Designing a minibinder for a Spiroplasma Panacea domain protein

A largely helical surface that mixes oily, polar and charged side chains poses a chemical problem: a binder has to shield the oily groups from water without leaving buried polar groups short of partners. The site considered here, on an antitoxin SocA-like Panacea domain-containing protein from Spiroplasma, was a surface of this kind.

Target sequence: MFFYSKKDFISYLLNLMSKLQSEMPNLKITQIQIQKTIYIIYAYYLLYRTPICNINFETWRWGPVIYELWKEQTKYKGNNVPLDFDEKLYEKYLELWNNEVRICEVIIRFLMKLKTWDIVKICHEQTPWKKFYRPNRKNLMKDEDIINFHKVSSDNLFSYLNFILIKENLF

Starting minibinder, 64 residues: MTIDEMYNAVARMFRLFPNEEAREAALVVIREARRLVRTDPSGARRYRRMIRELERLIREYDAR

A model of the two together, with the target as the first chain:
């Protein structure tokens, strides 16, 4: 599974999140949860599967951020972000990359059930954010920074994602 | 994945985010650890310790 455009990758993941949102009407999906879920899936594929695309995440006080997406979603503040499901797009990717769509759905289902603060805490523990974060700066994290951080750190989150995927016969 | 990797990941996630899915994951690791007690006696003391700790986490979760 590979995307030449980060826009197409983000749209793909938002569509999977919208499907979950429609299945679970009481589920609150905040802009922060969306940002952290995109980062975690990106990093998981970079480290344990095939790289999806190239994203340089900005380092903010609350962890890694895609600026363009934050700009679009900031109007929702801490509330649920309404997402529109595109069934044709979902069926297209399900046909092209059945296994990878199923993997992403399992990861999204796990992460979206976490409270917003809990997913922020995980990202702070499982990312090189602390090294690159500077107050009043928005330094970019590159793929090499993510890879090098995880060479020397415990990967309890990604090990848990591997455990879940093995249990689902998707690893 | 080794039993040590499974235990460390599942126990940490269950402590951070106690919920029904984490409880089910703990039961999966307990089942595998019980199998290893029978099939790998050299590690049995370690596997029993994992089981006891996960059972404790489940009891604490169920008491809420």
């Amino acid at each position: 599974m590979f995307f030449y455009s980060k826009k197409d990758f983000i749209s793909y993941l938002l569509n999977l999140m919208s499907k979950l949102q429609s299945e679970m009407p009481n589920l609150k999906i905040t802009q922060i949860q969306i940002q952290k879920t995109i980062y975690i899936i990106y990093a998981y594929y970079l480290l344990y599967r095939t790289p999806i695309c190239n994203i340089n995440f900005e380092t903010w006080r609350w962890g890694p951020v895609i600026y363009e997406l934050w700009k679009e979603q900031t109007k929702y503040k801490g509330n649920n972000v309404p997402l529109d499901f595109d069934e044709k797009l979902y069926e297209k990717y399900l046909e092209l990359w059945n296994n990878e769509v199923r993997i992403c759905e399992v990861i999204i289902r796990f992460l979206m059930k976490l409270k917003t603060w809990d997913i922020v805490k995980i990202c702070h523990e499982q990312t090189p954010w602390k090294k690159f974060y500077r107050p009043n700066r928005k330094n970019l994290m590159k793929d090499e920074d993510i890879i090098n951080f995880h060479k020397v750190s415990s990967d309890n989150l990604f090990s848990y994602l591997n455990f879940i995927l093995i249990k689902e016969n998707l690893f | 994945m080794t039993i040590d990797e499974m235990y460390n990941a599942v126990a940490r996630m269950f402590r951070l985010f106690p919920n029904e899915e984490a409880r089910e994951a703990a039961l999966v690791v307990i089942r595998e650890a019980r199998r290893l007690v029978r099939t790998d006696p050299s590690g049995a003391r370690r596997y029993r310790r994992m089981i006891r700790e996960l059972e404790r986490l489940i009891r604490e979760y169920d008491a809420r």

All structures and effects on binding were computational predictions, not measurements. Each mutant was made from, and compared with, the working design, meaning the best-ranked sequence up to that point.

Mutant 1. Methionine 6, in the binder's first helix, was changed to phenylalanine, and phenylalanine 17, in the following loop, to serine. The starting design had no reliable placement on the target, so neither old residue had known partners. The mutant ranked worse and was dropped. Its placement was also uncertain, leaving no contacts to explain the result.

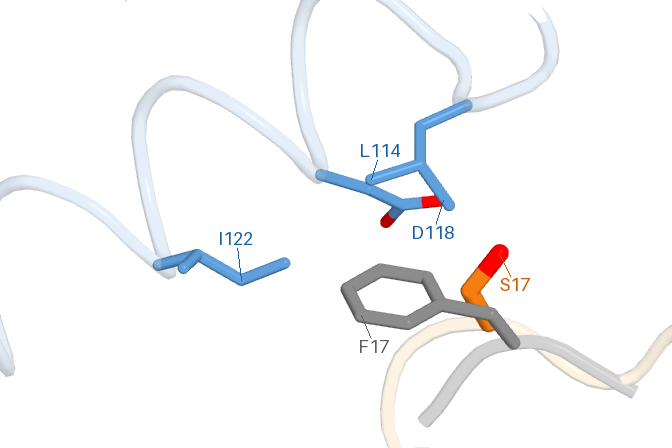
Phenylalanine 17 to serine, with the old side chain gray, the new one orange, and target Leu114, Asp118 and Ile122 blue. Throughout, dashed lines are the polar contacts of just the one model drawn; the description keeps to bonds found in a majority of the models.

Mutant 2. Phenylalanine 17 was changed to lysine, and valine 28, in the second helix, to methionine, again with no dependable starting contacts. The pair was expected to reduce affinity and was not kept. No trustworthy pose emerged, so the cause stayed unclear.

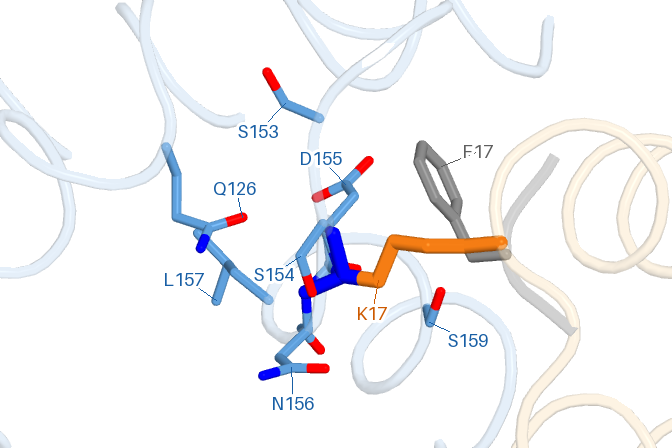
Phenylalanine 17 to lysine, with the old binder laid onto the new pose near target Gln126, Asn156, Leu157 and Ser159.

Mutant 3. Leucine 16, at the end of the first helix, was changed to proline, and phenylalanine 17 to glycine. Neither had assignable contacts. This mutant ranked worse than the start, and its position remained unresolved. Proline and glycine both tend to destabilize helices, so a disturbed local backbone was one possible reason.

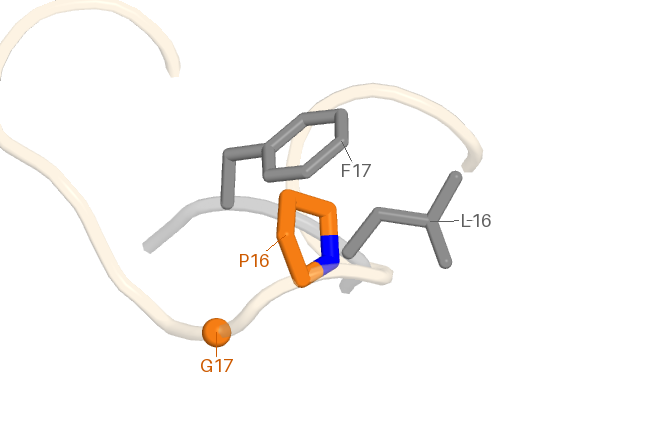
Leucine 16 to proline and phenylalanine 17 to glycine, with the old binder laid onto the new pose and no target residue close enough to draw.

Mutant 4. Methionine 13 in the first helix was changed to isoleucine, and alanine 25 in the second to aspartate, both without known partners beforehand. The mutant ranked better and became the working design. It had a well-defined pose, with Ile13 against target Phe110 and Tyr160. Asp25 lay against target Tyr160 and Phe163, hydrogen-bonded to the tyrosine and formed a salt bridge with target Lys167. Nonpolar packing and directional polar bonds probably settled the binder together, though their contributions could not be separated.

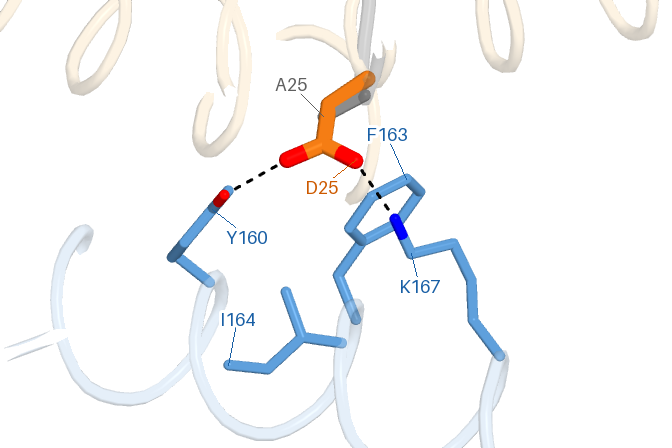
Alanine 25 to aspartate, beside target Tyr160, Phe163, Ile164 and Lys167.

Mutant 5. Alanine 9, which sat in the first helix against target Ser159 and Tyr160, was changed to asparagine. This was expected to reduce affinity greatly, and alanine stayed. The binder could no longer be placed with confidence, suggesting that the helix approached the target too closely here to admit a larger, polar side chain.

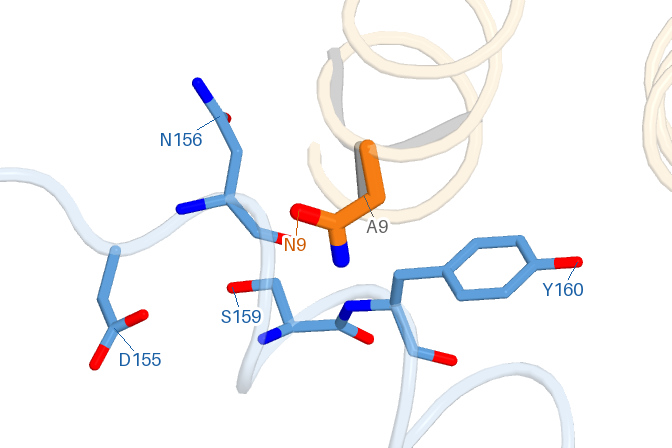
Alanine 9 to asparagine, with the mutant laid onto the earlier design's pose near target Asp155, Asn156, Ser159 and Tyr160.

Mutant 6. Arginine 12 in the first helix was changed to tyrosine. The arginine had formed a salt bridge with target Glu125 and rested on target Asn156. The mutant ranked far better, and Tyr12 was carried forward. It kept both partners, now reaching Glu125 through a hydrogen bond. A rigid ring may have covered this patch at less cost than a flexible, strongly hydrated arginine, although the contacts alone did not explain so large a gain.

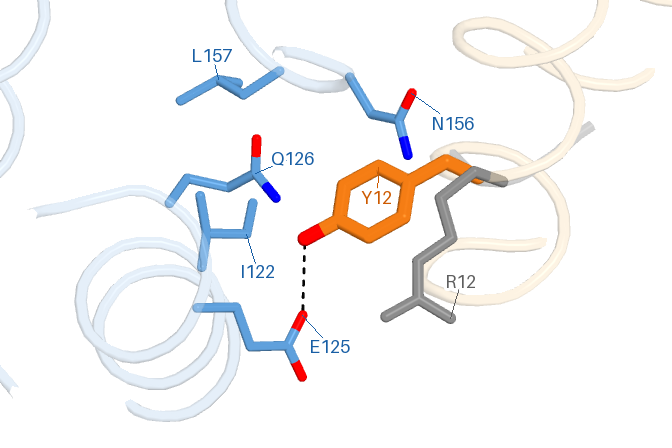
Arginine 12 to tyrosine, among target Ile122, Glu125, Gln126, Asn156 and Leu157.

Mutant 7. Methionine 1 was changed to valine, and aspartate 25 to lysine. The terminal methionine had touched target Ser159, Asn162, Phe163 and Ile166, while the aspartate engaged target Tyr160, Phe163 and Lys167. Ranking far worse, the pair was discarded. The pose became unreliable, plausibly because the new lysine repelled target Lys167, though shortening residue 1 could also have contributed.

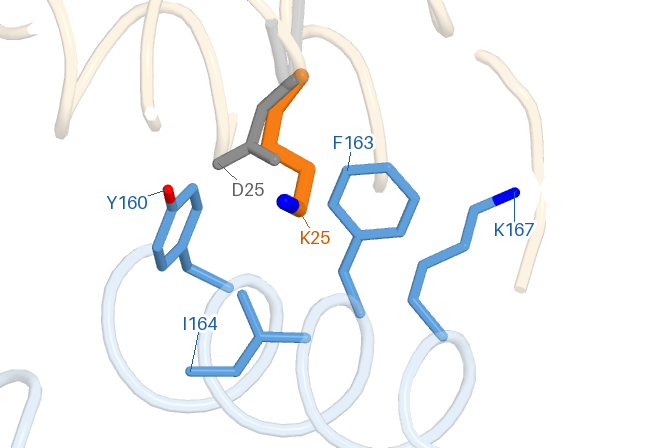
Aspartate 25 to lysine, with target Tyr160, Phe163, Ile164 and Lys167.

Mutant 8. Alanine 9, against target Ser159 and Tyr160, was changed to glycine, and valine 28, against target Phe163, to isoleucine. Together they were expected to enhance affinity, and both entered the working design. Gly9 only grazed target Asn156, Ser159 and Tyr160, while Ile28 stayed on Phe163. Glycine may have eased a tight approach, or isoleucine may have covered the ring more fully; neither was tested alone.

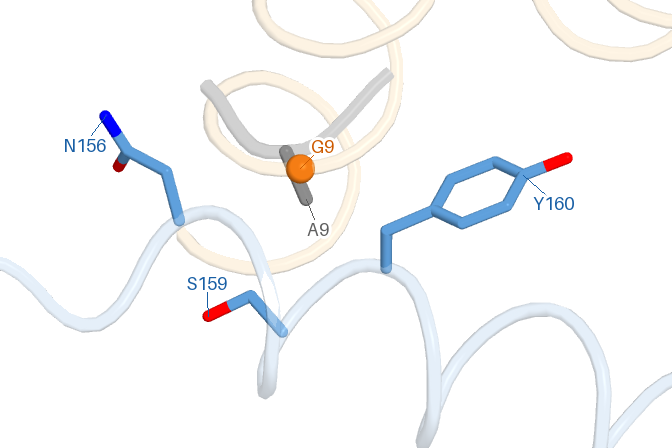
Alanine 9 to glycine, opposite target Asn156, Ser159 and Tyr160.

Mutant 9. Aspartate 25 was changed to asparagine. The aspartate had hydrogen-bonded to target Tyr160, touched Phe163 and paired its charge with Lys167. Predicted affinity was essentially unchanged, so aspartate remained. Asn25 hydrogen-bonded to both Tyr160 and Lys167 and still touched Phe163, while binder Ile28 gained contact with Lys167. The negative charge therefore seemed dispensable when a similarly shaped side chain supplied hydrogen bonds.

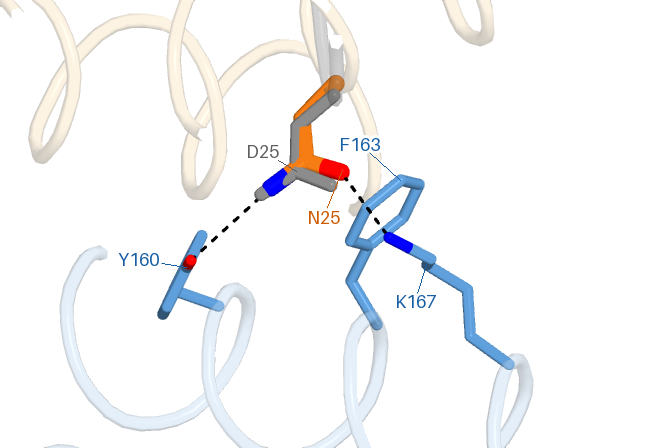
Aspartate 25 to asparagine, next to target Tyr160, Phe163 and Lys167.

Mutant 10. In the first helix, asparagine 8 was changed to methionine and isoleucine 13 to valine. The former had brushed target Asn156, and the latter had rested on target Phe110 and Tyr160. The ranking hardly moved, and neither change was adopted. Met8 only skimmed target Asn156 and Ser159, while Val13 kept the isoleucine's partners. Position 8 appeared peripheral, and position 13 seemed to accept a smaller branched side chain.

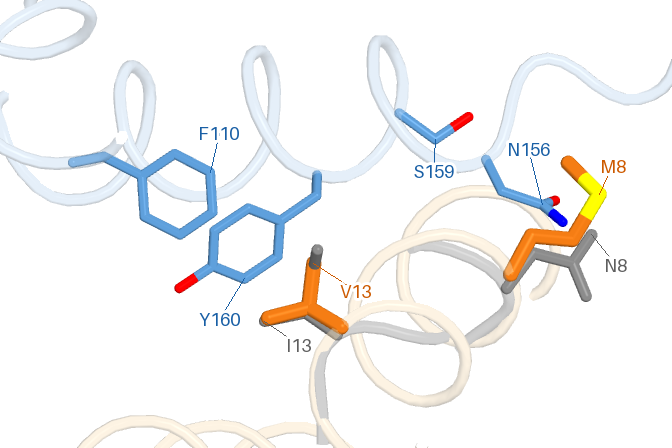
Asparagine 8 to methionine and isoleucine 13 to valine, with target Phe110, Asn156, Ser159 and Tyr160.

Mutant 11. Glutamate 5, a first-helix residue in faint contact with target Ser159, was changed to tyrosine, and aspartate 25, the polar partner of target Tyr160 and Lys167, to valine. A large reduction in affinity was expected, and the working design stood. Tyr5 lay on Ser159 and hydrogen-bonded to target Asn162, while Val25 touched target Tyr160 and Phe163 without polar bonds. Binder Met1 lost target Ser159, and binder Val10 lost Phe163. Removing the aspartate's bonds was a likely cause, for which a new hydrogen bond from binder Glu21 to Tyr160 apparently did not compensate.

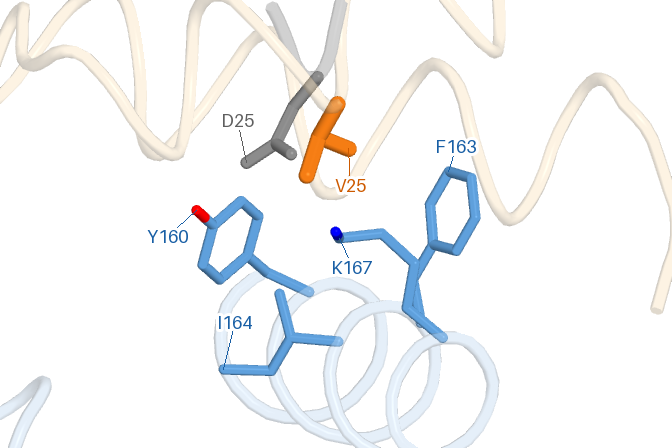
Aspartate 25 to valine, facing target Tyr160, Phe163, Ile164 and Lys167.

Mutant 12. Methionine 6, which rested on target Phe163, was changed to phenylalanine, and tyrosine 12 to leucine. The tyrosine had hydrogen-bonded to target Glu125 and lain against Gln126 and Asn156. The mutant ranked worse and was set aside. Phe6 reached target Phe163 and Ile166, but Leu12 kept only Asn156. Binder Met1 and Val29 both lost Phe163, with Met1 gaining target Phe171. Either the missing ring at position 12 or crowding around Phe163 could have been responsible.

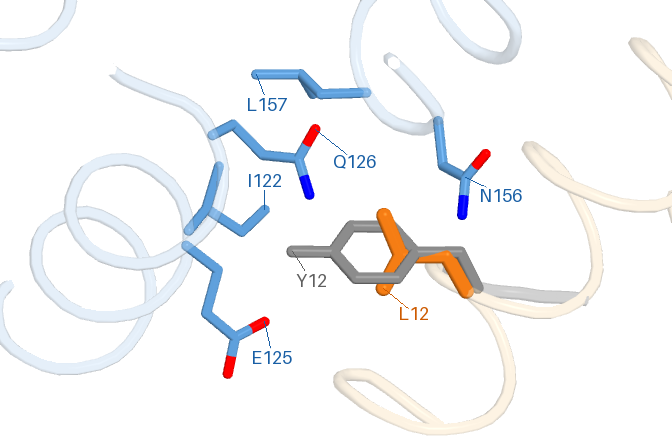
Tyrosine 12 to leucine, among target Ile122, Glu125, Gln126, Asn156 and Leu157.

Mutant 13. Alanine 22, a second-helix residue with no consistent target contact, was changed to threonine. The mutant ranked about level with the working design, which kept alanine. Thr22 made only glancing contact with target Tyr160, probably too little to matter.

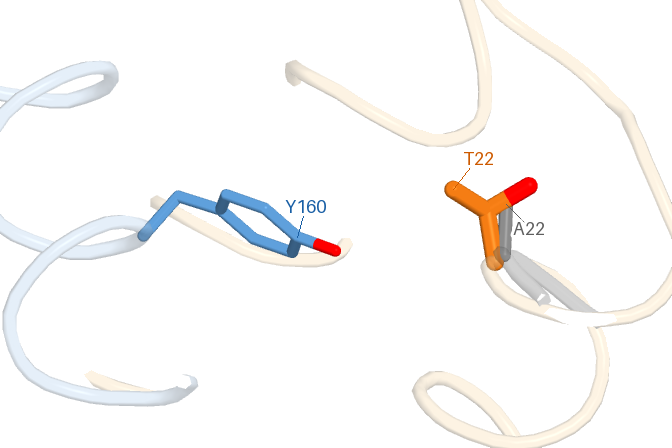
Alanine 22 to threonine, near target Tyr160.

Mutant 14. Aspartate 25, which met target Tyr160, Phe163 and Lys167, was changed to threonine. The change was expected to reduce affinity and was not retained. Thr25 touched both rings and hydrogen-bonded to Lys167, which binder Ile28 also reached, but the hydrogen bond to Tyr160 was gone. Since asparagine had kept that bond and held its rank, the comparison pointed to the tyrosine's hydroxyl as an important partner for position 25.

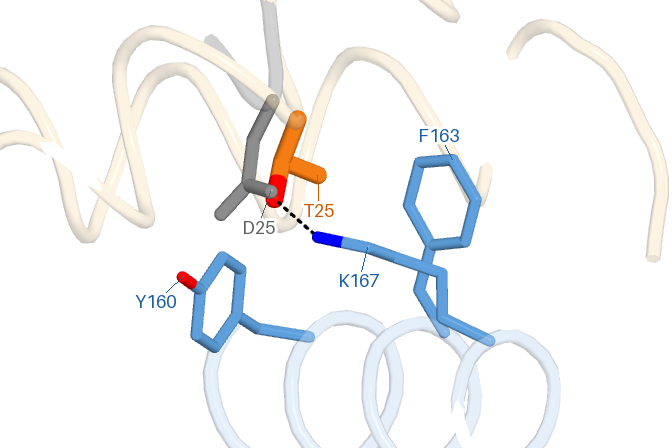
Aspartate 25 to threonine, beside target Tyr160, Phe163 and Lys167.

Mutant 15. In the second helix, aspartate 25 was changed to tyrosine and valine 29 to leucine. Both had touched target Phe163, and the aspartate had bonded to target Tyr160 and Lys167. This combination ranked worse and went no further. Tyr25 lay against target Tyr160, Phe163 and Ile164 without polar bonds, Leu29 scarcely reached Phe163, and binder Ile28 lost it. The added bulk seemed to disturb neighboring packing while failing to replace the aspartate's bonds.

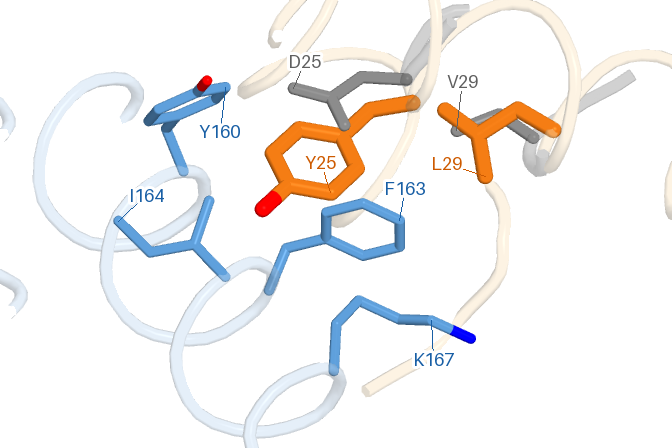
Aspartate 25 to tyrosine and valine 29 to leucine, with target Tyr160, Phe163, Ile164 and Lys167.

Mutant 16. Tyrosine 12, in contact with target Glu125, Gln126 and Asn156, was changed to asparagine, and phenylalanine 17, lying across target Leu114, Asp118 and Ile122, to isoleucine. Reduced affinity was predicted, so both rings stayed. Asn12 touched and hydrogen-bonded to Asn156 alone, and Ile17 no longer reached Ile122. Each smaller side chain covered less of the target, which plausibly explained the decline.

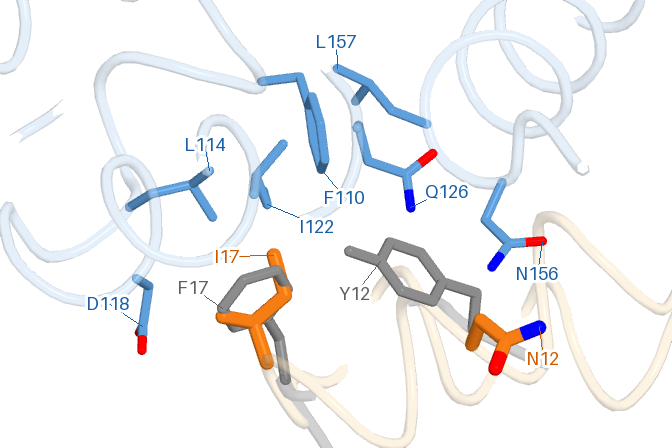
Tyrosine 12 to asparagine and phenylalanine 17 to isoleucine, with target Leu114, Asp118, Ile122, Gln126 and Asn156.

Mutant 17. Tyrosine 12 was changed to phenylalanine, removing the hydroxyl that had bonded to target Glu125, and phenylalanine 17 to alanine, removing the ring that had covered target Leu114, Asp118 and Ile122. Expected affinity stayed about the same, and the working design was retained. Phe12 spread across target Ile122, Glu125, Gln126, Asn156 and Leu157, while Ala17 kept only Asp118. Binder Ile13 gained Ile122, and binder Leu16 made a backbone hydrogen bond to target Lys121. The ring at position 12 seemed to matter more than its hydroxyl, although the new contacts may have masked a loss at position 17.

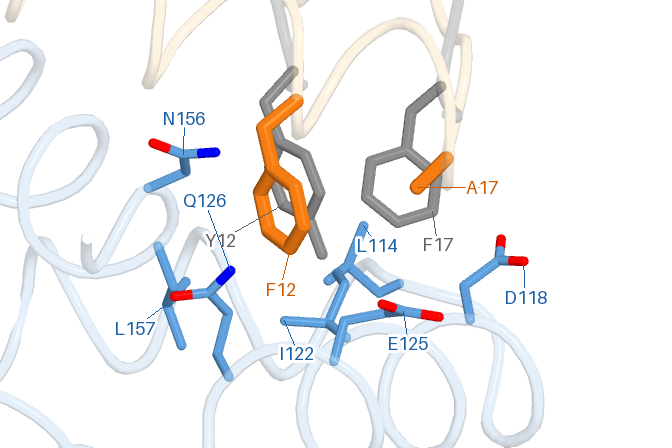
Tyrosine 12 to phenylalanine and phenylalanine 17 to alanine, with target Leu114, Asp118, Ile122, Glu125, Gln126, Asn156 and Leu157.

The best design overall was mutant 8, which ranked far better than the start and had a confidently predicted interface. It carried alanine 9 to glycine, arginine 12 to tyrosine, methionine 13 to isoleucine, alanine 25 to aspartate and valine 28 to isoleucine.

Final sequence: MTIDEMYNGVAYIFRLFPNEEAREDALIVIREARRLVRTDPSGARRYRRMIRELERLIREYDAR

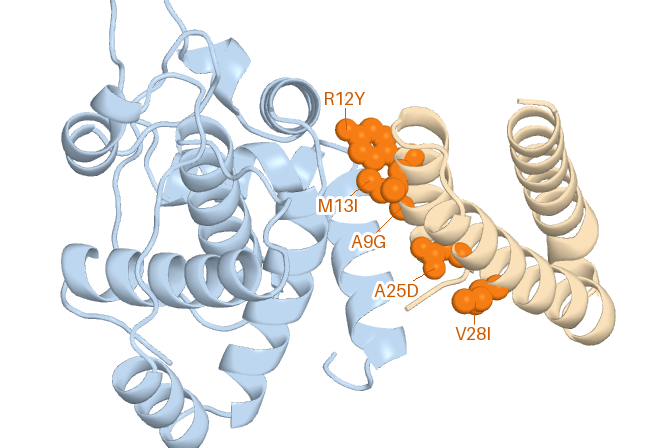
The whole final complex, with the target pale blue, the binder pale orange and the side chains that differ from the start as orange spheres.

Against this target, the predictions favored nonpolar cover for its aromatic rings. Binder Met1, Met6, Val10, Ile28 and Val29 surrounded target Phe163, and isoleucine or valine at binder position 13 met target Phe110 and Tyr160. Binder Phe17 covered target Leu114 and Ile122, although alanine was tolerated there alongside Phe12. Mutants with bulkier residues at 6 or 29 ranked worse, though each carried a second change.

The clearest preferences lay at binder positions 9, 12 and 25. Position 9 favored a very small residue, glycine or alanine, and strongly disfavored asparagine. Position 12 favored an aromatic ring beside target Glu125, Gln126 and Asn156, over arginine and, judging from paired changes, over leucine or asparagine. Position 25 favored aspartate or asparagine, short polar side chains able to bond to both target Tyr160 and Lys167. The predictions argued against threonine there and, less directly, against lysine, valine and tyrosine.